The target is the YgjP-like metallopeptidase domain-containing protein from Actinomycetes.

Target sequence: MRRMLDRLAAKEQRRRPSDEGLLERANELSARYLDNRARPVSVRWVENQHHRWGSCTPDHGTIRISTRLRGMPAWVVDYVIMHELVHLLVPSHGPRFWALVENYPRAERARGFLEGFSMASNGAAEDSGAPEEW

Starting minibinder: MSLEEKIEKFKEELIEELKKYSDVEILADESEGNAFAIKIRKGSKGLFLTVDIYDEKNNKPKLEAYLMSKGKILKIKGKYKLEKLVKEVEKQ

The predicted pose of the binder on its target:
């Protein structure tokens, strides 16, 4: 009984990765969509990024993913990781940046999901459409 | 009928059922591939509903949906049927 419950919990946890799982997923996304060119040192869950879904410090190779994404579909979290991975390759949100982000097939759908979530919270949150934030 | 056409019909039926509630207003809707989204006003609340339709096996289509409200996400999985979706929106 306990072992079956542990396996079921692991399945759910796999869809919402730990910090180590985030790094593994980021490396998978980089290999699949960015020719393995984006190689982060760390990818971590962080609190208190109310105006940002993710952030990247390219000089240190570090990516931070907002805990607000917990409970969202894995393909939405993947989009945010992709967005931050591209910051390791391209410093600003120009045409080259977005071309690389769009290598992720569900990028537009994931962006729409996040917009919808922000809209549903409209009484509490500022518009988060700024380029540096998204 | 194509899958895209079936999904569009399902979305239209869902919107028609939701409009039967006097405190529900459909603000926008959009379809993309095997998925759609609906922007809803329920009383004073803004809601966002996304629905993915997939055929897991044996030609038994299933849905996976997310009903989003202020600070909350409800995941809905199940049979390719309107009833649970309508119920969960009405409960908001």
């Amino acid at each position: 009984m306990r072992r079956m419950l542990d396996r079921l919990a692991a399945k759910e946890q796999r869809r919402r990765p730990s910090d180590e799982g985030l790094l593994e997923r980021a490396n998978e996304l980089s290999a699949r969509y960015l020719d393995n060119r984006a190689r982060p040192v760390s990818v971590r869950w962080v609190e208190n990024q109310h105006h940002r879904w993710g952030s990247c410090t390219p000089d240190h190779g570090t990516i931070r993913i907002s805990t607000r994404l917990r409970g969202m579909p894995a393909w939405v979290v993947d989009y945010v990781i992709m967005h931050e991975l591209v910051h390791l390759l391209v410093p600003s949100h120009g045409p080259r940046f977005w071309a690389l982000v769009e290598n992720y097939p569900r990028a537009e759908r994931a962006r729409g999901f996040l917009e919808g979530f922000s809209m549903a919270s409209n009484g509490a949150a500022e518009d988060s459409g700024a380029p540096e934030e998204w | 009928m194509s899958l895209e056409e079936k999904i569009e019909k399902f979305k239209e039926e869902l919107i028609e059922e939701l409009k039967k509630y006097s405190d529900v207003e459909i603000l926008a809707d959009e379809s993309e591939g095997n998925a759609f989204a609906i922007k809803i006003r329920k009383g004073s609340k803004g809601l966002f509903l996304t629905v993915d339709i997939y055929d897991e096996k044996n030609n038994k289509p299933k849905l996976e949906a997310y009903l989003m409200s202020k600070g909350k996400i409800l995941k809905i999985k199940g049979k390719y049927k309107l009833e649970k979706l309508v119920k969960e929106v009405e409960k908001q």

Nothing here is measured in a lab: every structure is computed, and every effect is called from a prediction of the interface.

In round 1, how would you rate G71S with I73E for affinity: positive, negative or null?

Result: Negative, by prediction. In the incumbent, binder I73 on strand 5 lies against target M72 and F117, while binder G71, in a loop, grazes target S121. The variant cannot be placed reliably. A charge is probably unwelcome against those greasy side chains, though the serine may share the blame.

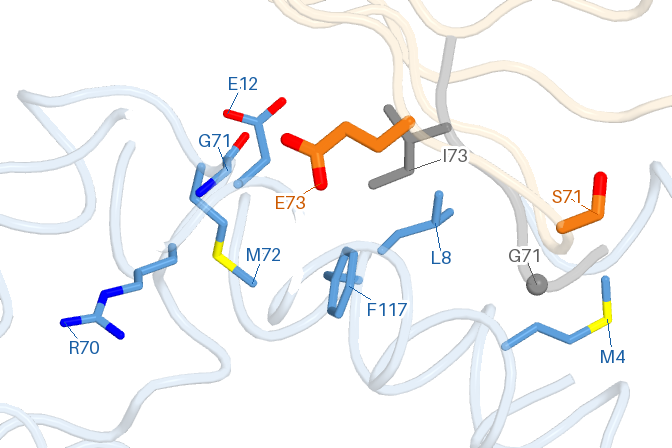
I73E and G71S near target M72 and F117, with old side chains in gray, new ones in orange and target residues in blue. Each close-up shows one of several predicted models, with close polar atoms joined by dashes; the description keeps to bonds found in a majority of the models.

In round 2, might L47E with Y66F be expected to bind more poorly?

Result: Yes, poorer binding is expected. Binder L47 on strand 3 only brushes target M119, whereas Y66 on strand 4 rests against target P73 and F113. With no dependable pose for the variant, the cause could be the new charge, the missing hydroxyl or both.

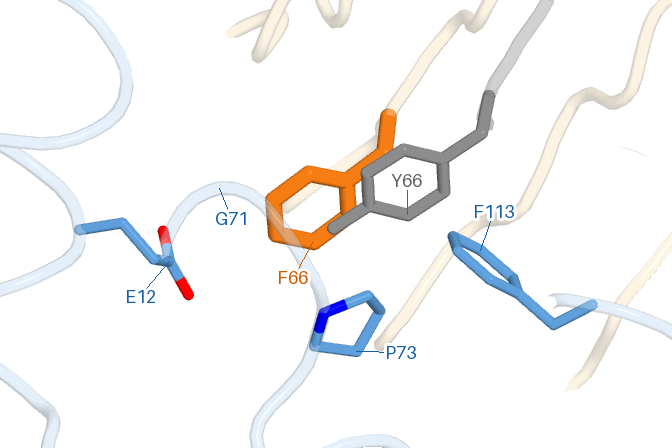
Y66F beside target P73 and F113.

In round 3, would ordering F48L give you a better binder than you have now?

Result: No, a worse one is predicted. Binder F48 on strand 3 covers target G116 and M119. Glycine leaves an open spot on a helix that a flat ring can fill, and the smaller leucine may fill it less well. The variant's pose is too uncertain to confirm this.

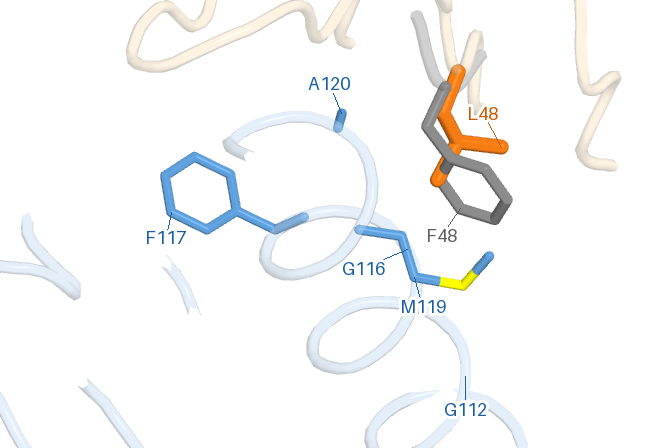
F48L near target G116 and M119.

In round 4, is it fair to say that G71N outperforms the incumbent?

Result: No; predicted performance is on par, so the incumbent stays. Binder G71 has only a glancing contact with target S121, and may have little to lose. The variant has no trustworthy pose, so what the asparagine does is unknown.

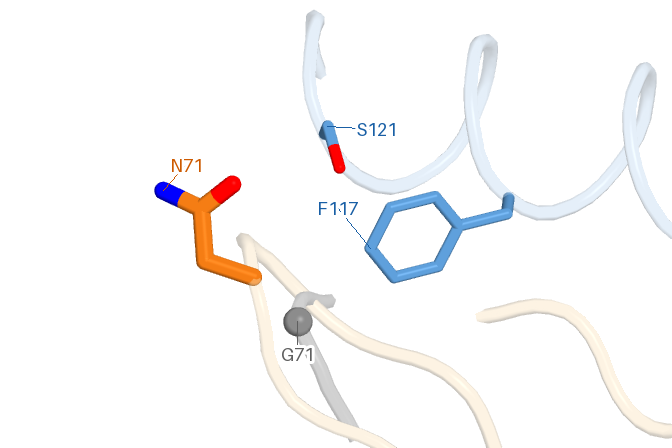
G71N near target F117 and S121.

In round 5, should Y66S be avoided?

Result: Yes, predicted binding drops. Serine keeps a hydroxyl but gives up the ring that binder Y66 sets against target P73 and F113. No reliable pose emerges, but aromatic rings pair well with proline and phenylalanine, so lost packing is a reasonable inference.

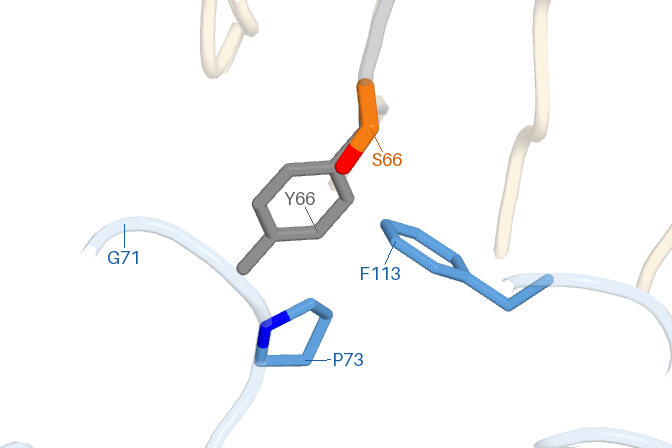
Y66S near target P73 and F113, with the variant laid onto the earlier design's pose.

In round 6, is M68A positive, negative or null for affinity?

Result: Strongly positive in the prediction, and it becomes the incumbent. Binder M68 on strand 4 lay against target F113 and F117; alanine keeps only F117. Binder F48 and T50 now reach target F113, and F48 leaves target M119. The methionine apparently took up room that lets the sheet seat better against the helix.

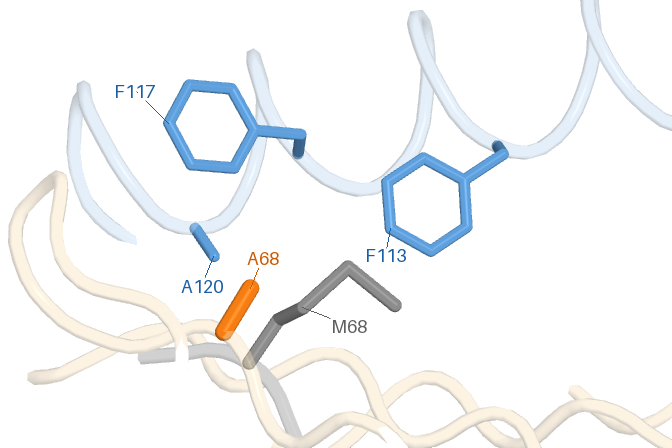
M68A facing target F113 and F117.

In round 7, might D52E be expected to weaken binding?

Result: Yes, weaker binding is expected. Binder D52 on strand 3 forms salt bridges with target R106 and R109. The longer glutamate keeps only R106, while binder E32 takes up R109 with a salt bridge and a hydrogen bond to its backbone. In this setting, that exchange seems a poor one.

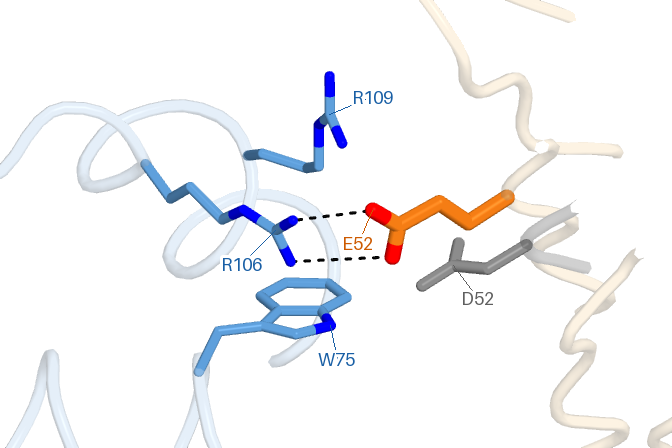
D52E near target R106 and R109.

In round 8, would ordering G46N with K72R get you a better binder?

Result: Yes, a better binder is predicted, and both edits are kept. Binder G46 on strand 3 only skimmed target M119, A120 and G123; asparagine supplies a side chain that settles against M119. Binder position 72 on strand 5 grazes target F117 before and after. The asparagine is the likelier contributor, though it is not tested alone.

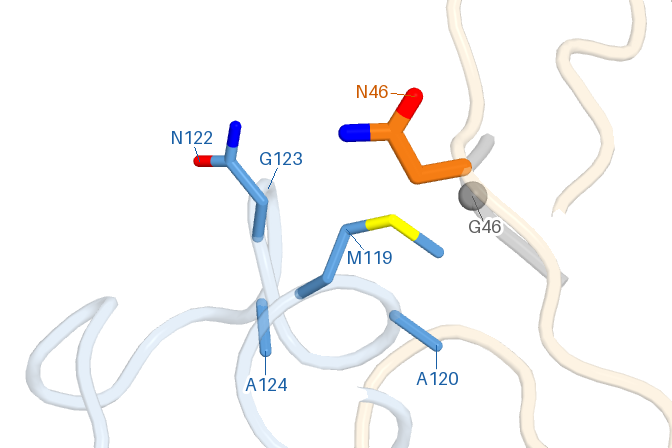
G46N near target M119, A120 and G123.

In round 9, can we say that F36L with D52A outperforms the incumbent?

Result: No; it is predicted to underperform badly. Binder F36 on strand 2 makes no lasting target contact, but D52 pairs with target R109, which alanine cannot do. The variant has no credible pose. Lost charge is the natural suspect, although F36L could also disturb the binder's own fold.

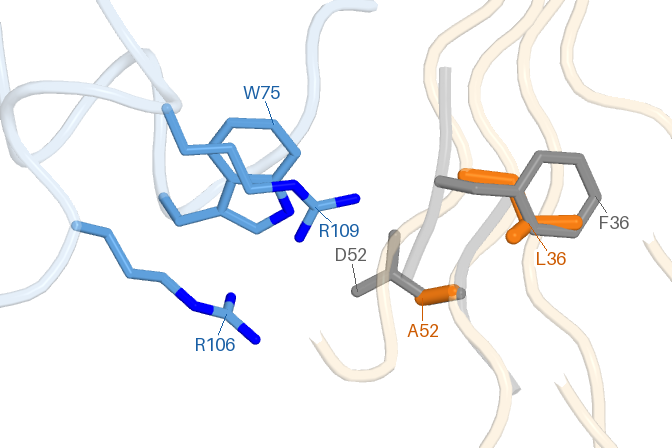
D52A and F36L, laid onto the earlier design's pose, with target W75, R106 and R109.

In round 10, should L47I with T50D be avoided?

Result: No, the pair boosts predicted binding and joins the incumbent. On strand 3, binder D50 keeps the threonine's contact with target F113 and adds a salt bridge to target R109. I47, like the leucine, only brushes target M119 and A120, while binder N46 gains a hydrogen bond to the M119 backbone. Another acid beside the arginine plausibly helps, but the credit belongs to the pair.

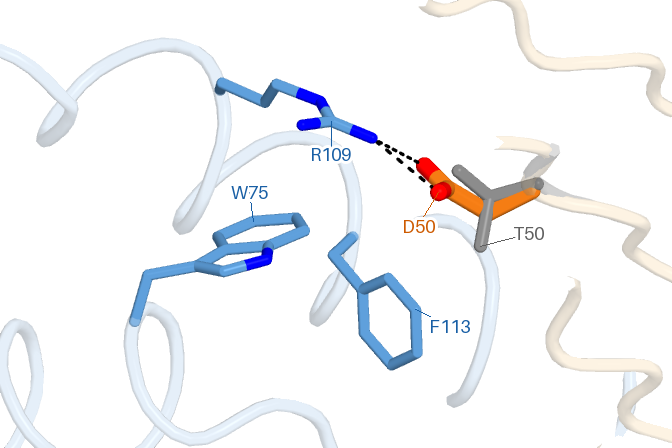
T50D near target W75, R109 and F113, with the old binder laid onto the new pose.

In round 11, how would you rate A35D with D52G for affinity?

Result: Strongly negative, the prediction says. Binder A35 on strand 2 only grazed target R109; aspartate leans against it and forms a salt bridge. Meanwhile, binder position 52 loses its own bridge to R109 and all steady target contact. Acids around this arginine do not appear interchangeable, and glycine may also loosen the strand.

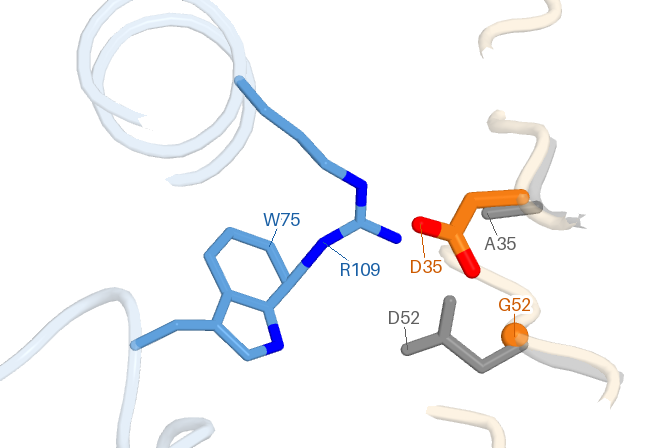
A35D and D52G near target W75 and R109.

In round 12, might D52G with E64I be expected to bind more poorly?

Result: Yes, much poorer binding is expected. Binder position 52 again gives up target R109, and the binder sits differently on the target. Position 64 on strand 4 makes no steady contact as either glutamate or isoleucine. Large losses with different partner edits point toward D52G as the common cause.

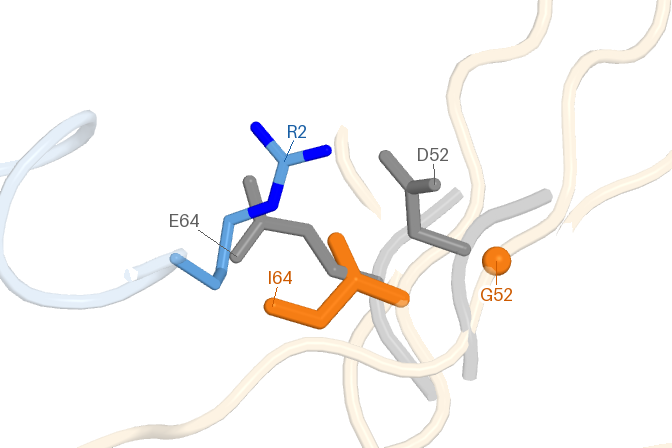
D52G and E64I with target R2, the old binder laid onto the new pose.

In round 13, would ordering N46Q with Y66W give you a better binder?

Result: No, a far worse one is predicted. In the incumbent, binder N46 lies against target M119 and hydrogen bonds to its backbone, while Y66 nestles among target M72, P73 and F113. Both replacements are larger and could overfill these places, but without a reliable pose neither can be singled out.

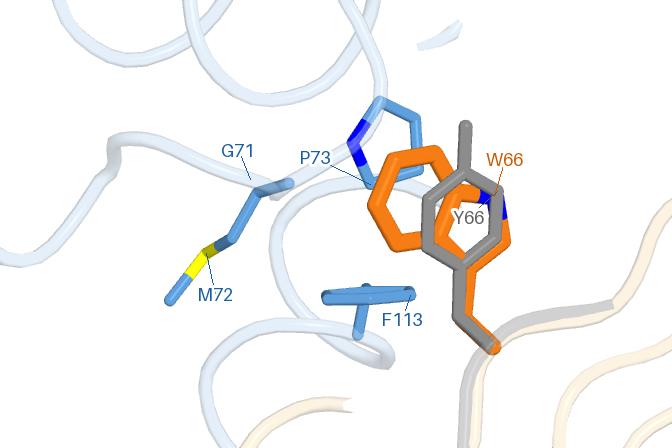
Y66W near target M72, P73 and F113, with the variant laid onto the earlier design's pose.

In round 14, is it fair to say that E32K with D52E outperforms the incumbent?

Result: Yes; it does so in the prediction, and both edits are carried forward. Binder E32 on strand 1 only grazed target R109, and in the starting design sat near the like charge of target E108. Lysine forms a salt bridge with E108. Binder E52 bridges target R106 as well as R109, and D50 gains contact with target W75.

D52E alone lost ground in round 7, when binder E32 took R109. Removing that rival acid may let E52 reach both arginines, though other edits, including T50D, have also changed the setting.

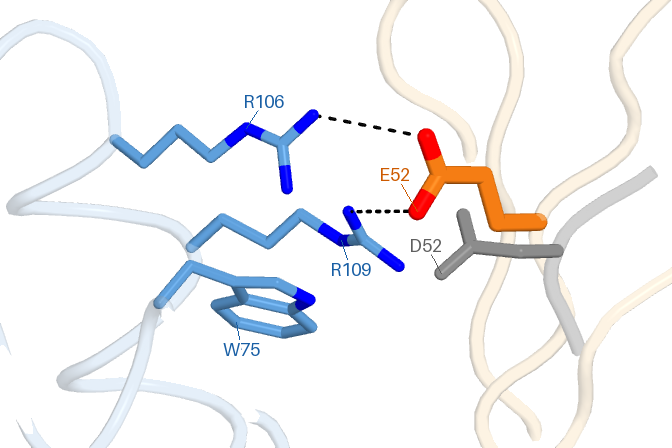
D52E near target W75, R106 and R109.

In round 15, should D50E with E52D be avoided?

Result: Yes, computed binding drops. Binder E50 keeps the aspartate's contacts with target W75, F113 and R109, but the shorter D52 holds R109 and lets go of target R106. Total charge is unchanged, so reach and placement probably matter, though either edit could contribute.

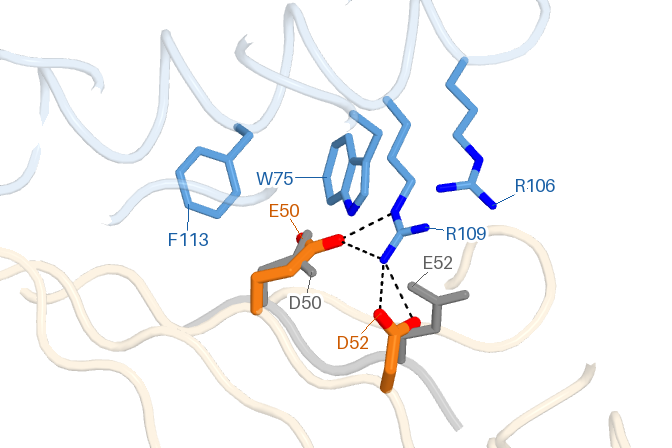
D50E and E52D near target W75, R106, R109 and F113.

In round 16, is F36M with L82P positive, negative or null for affinity?

Result: Null, most likely, going by the prediction; the incumbent stays. Neither binder position 36 on strand 2 nor 82 on helix 2 steadily touches the target, before or after. Binder K32 loses its bridge to target E108 and D50 its contact with target W75, so those interactions may be dispensable.

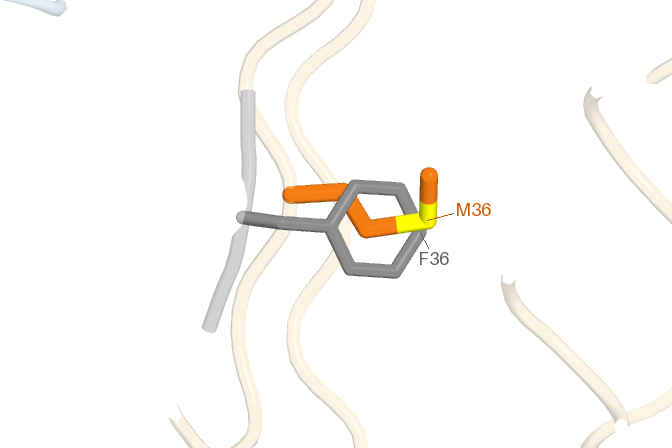
F36M, with no target residue close enough to draw.

In round 17, might R72K with V89I be expected to bind more poorly?

Result: No; predicted binding is similar, and neither edit is kept. Binder position 72 merely skims target F117 with either basic side chain, and position 89 on helix 2 stays out of contact. This reversal supports the inference that G46N drove the gain in round 8.

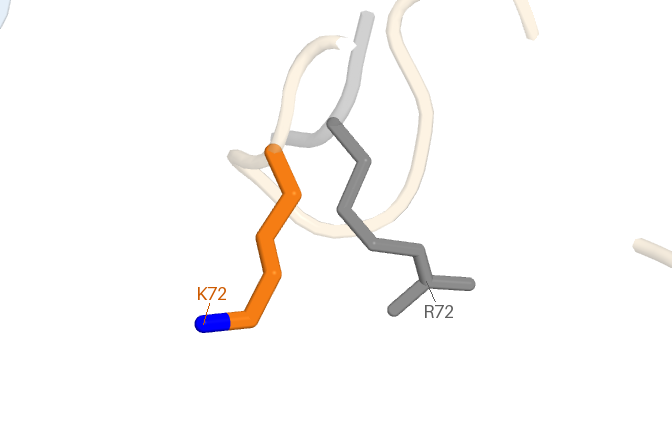
R72K, with no target residue near enough to show.

In round 18, would ordering K70G with L82P get you a better binder?

Result: No, an equivalent one is predicted, so the incumbent stands. Binder K70, in a loop, hydrogen bonds to target A120 from backbone to backbone, and glycine does the same. Binder position 82 again makes no steady contact. Proline tends to disrupt helices, however, so a neutral interface prediction is no assurance of stability.

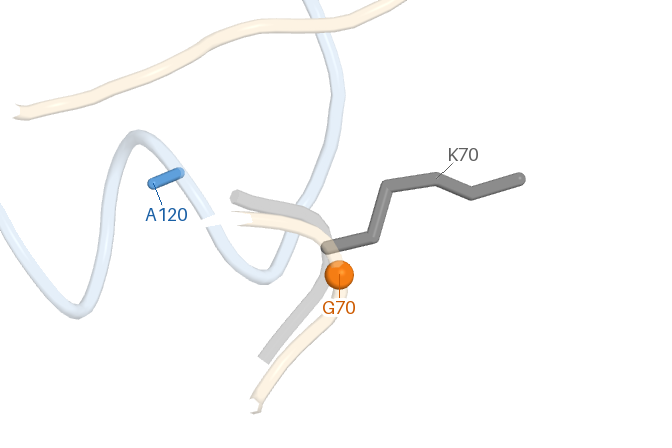
K70G beside target A120.

In round 19, can we say that F48A with E52L outperforms the incumbent?

Result: No; it falls far behind in the prediction. Binder A48 still meets target G116 but loses the ring's contact with target F113. L52 only grazes target R109, with the bridges to R106 and R109 gone, and binder D50 loses target W75. Packing and charge pairing suffer together, so their shares cannot be separated.

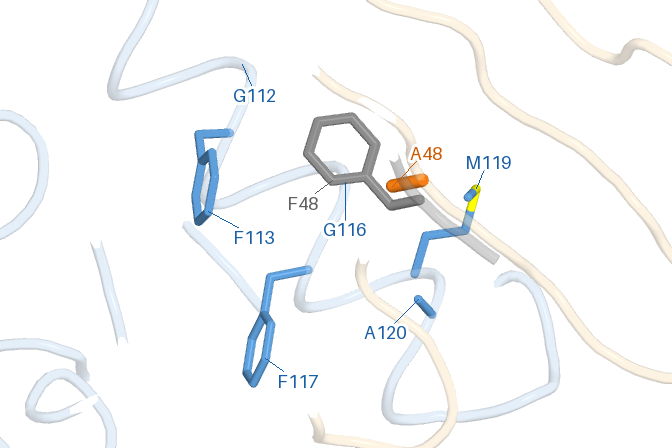
F48A near target F113 and G116.

The best design overall is the incumbent from round 14, carrying E32K, G46N, L47I, T50D, D52E, M68A and K72R. It is predicted to bind far better than the start, with a confidently modelled interface.

Final sequence: MSLEEKIEKFKEELIEELKKYSDVEILADESKGNAFAIKIRKGSKNIFLDVEIYDEKNNKPKLEAYLASKGRILKIKGKYKLEKLVKEVEKQ

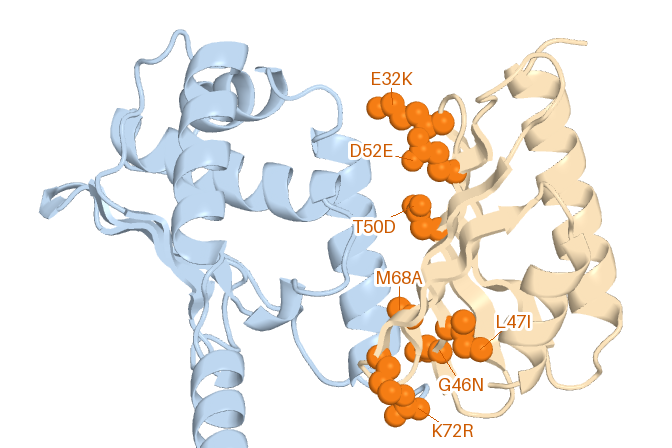
The whole final complex, with the target in pale blue, the binder in pale orange and side chains that differ from the start as orange spheres.

What does this target want? The predictions favor a sheet fitted closely against the helix bearing target F113, G116 and F117. That means a small alanine at binder position 68, with larger side chains around it: F48 over target F113 and G116, Y66 against target P73 and F113, and I73 against target G71, M72, F113 and F117. Binder N46 and K39 lie along target M119, while position 70 holds target A120 through its backbone and tolerates glycine.

At the charged edge, the predictions favor aspartate at binder position 50 for target R109 and glutamate at 52 for target R106 and R109, the latter in company with lysine at 32, facing target E108.

They argue against methionine at binder position 68, shrinking F48 and, most consistently, removing the acid at 52. Every variant replacing Y66 or I73 also fares worse in the predictions, though only Y66S is tested alone.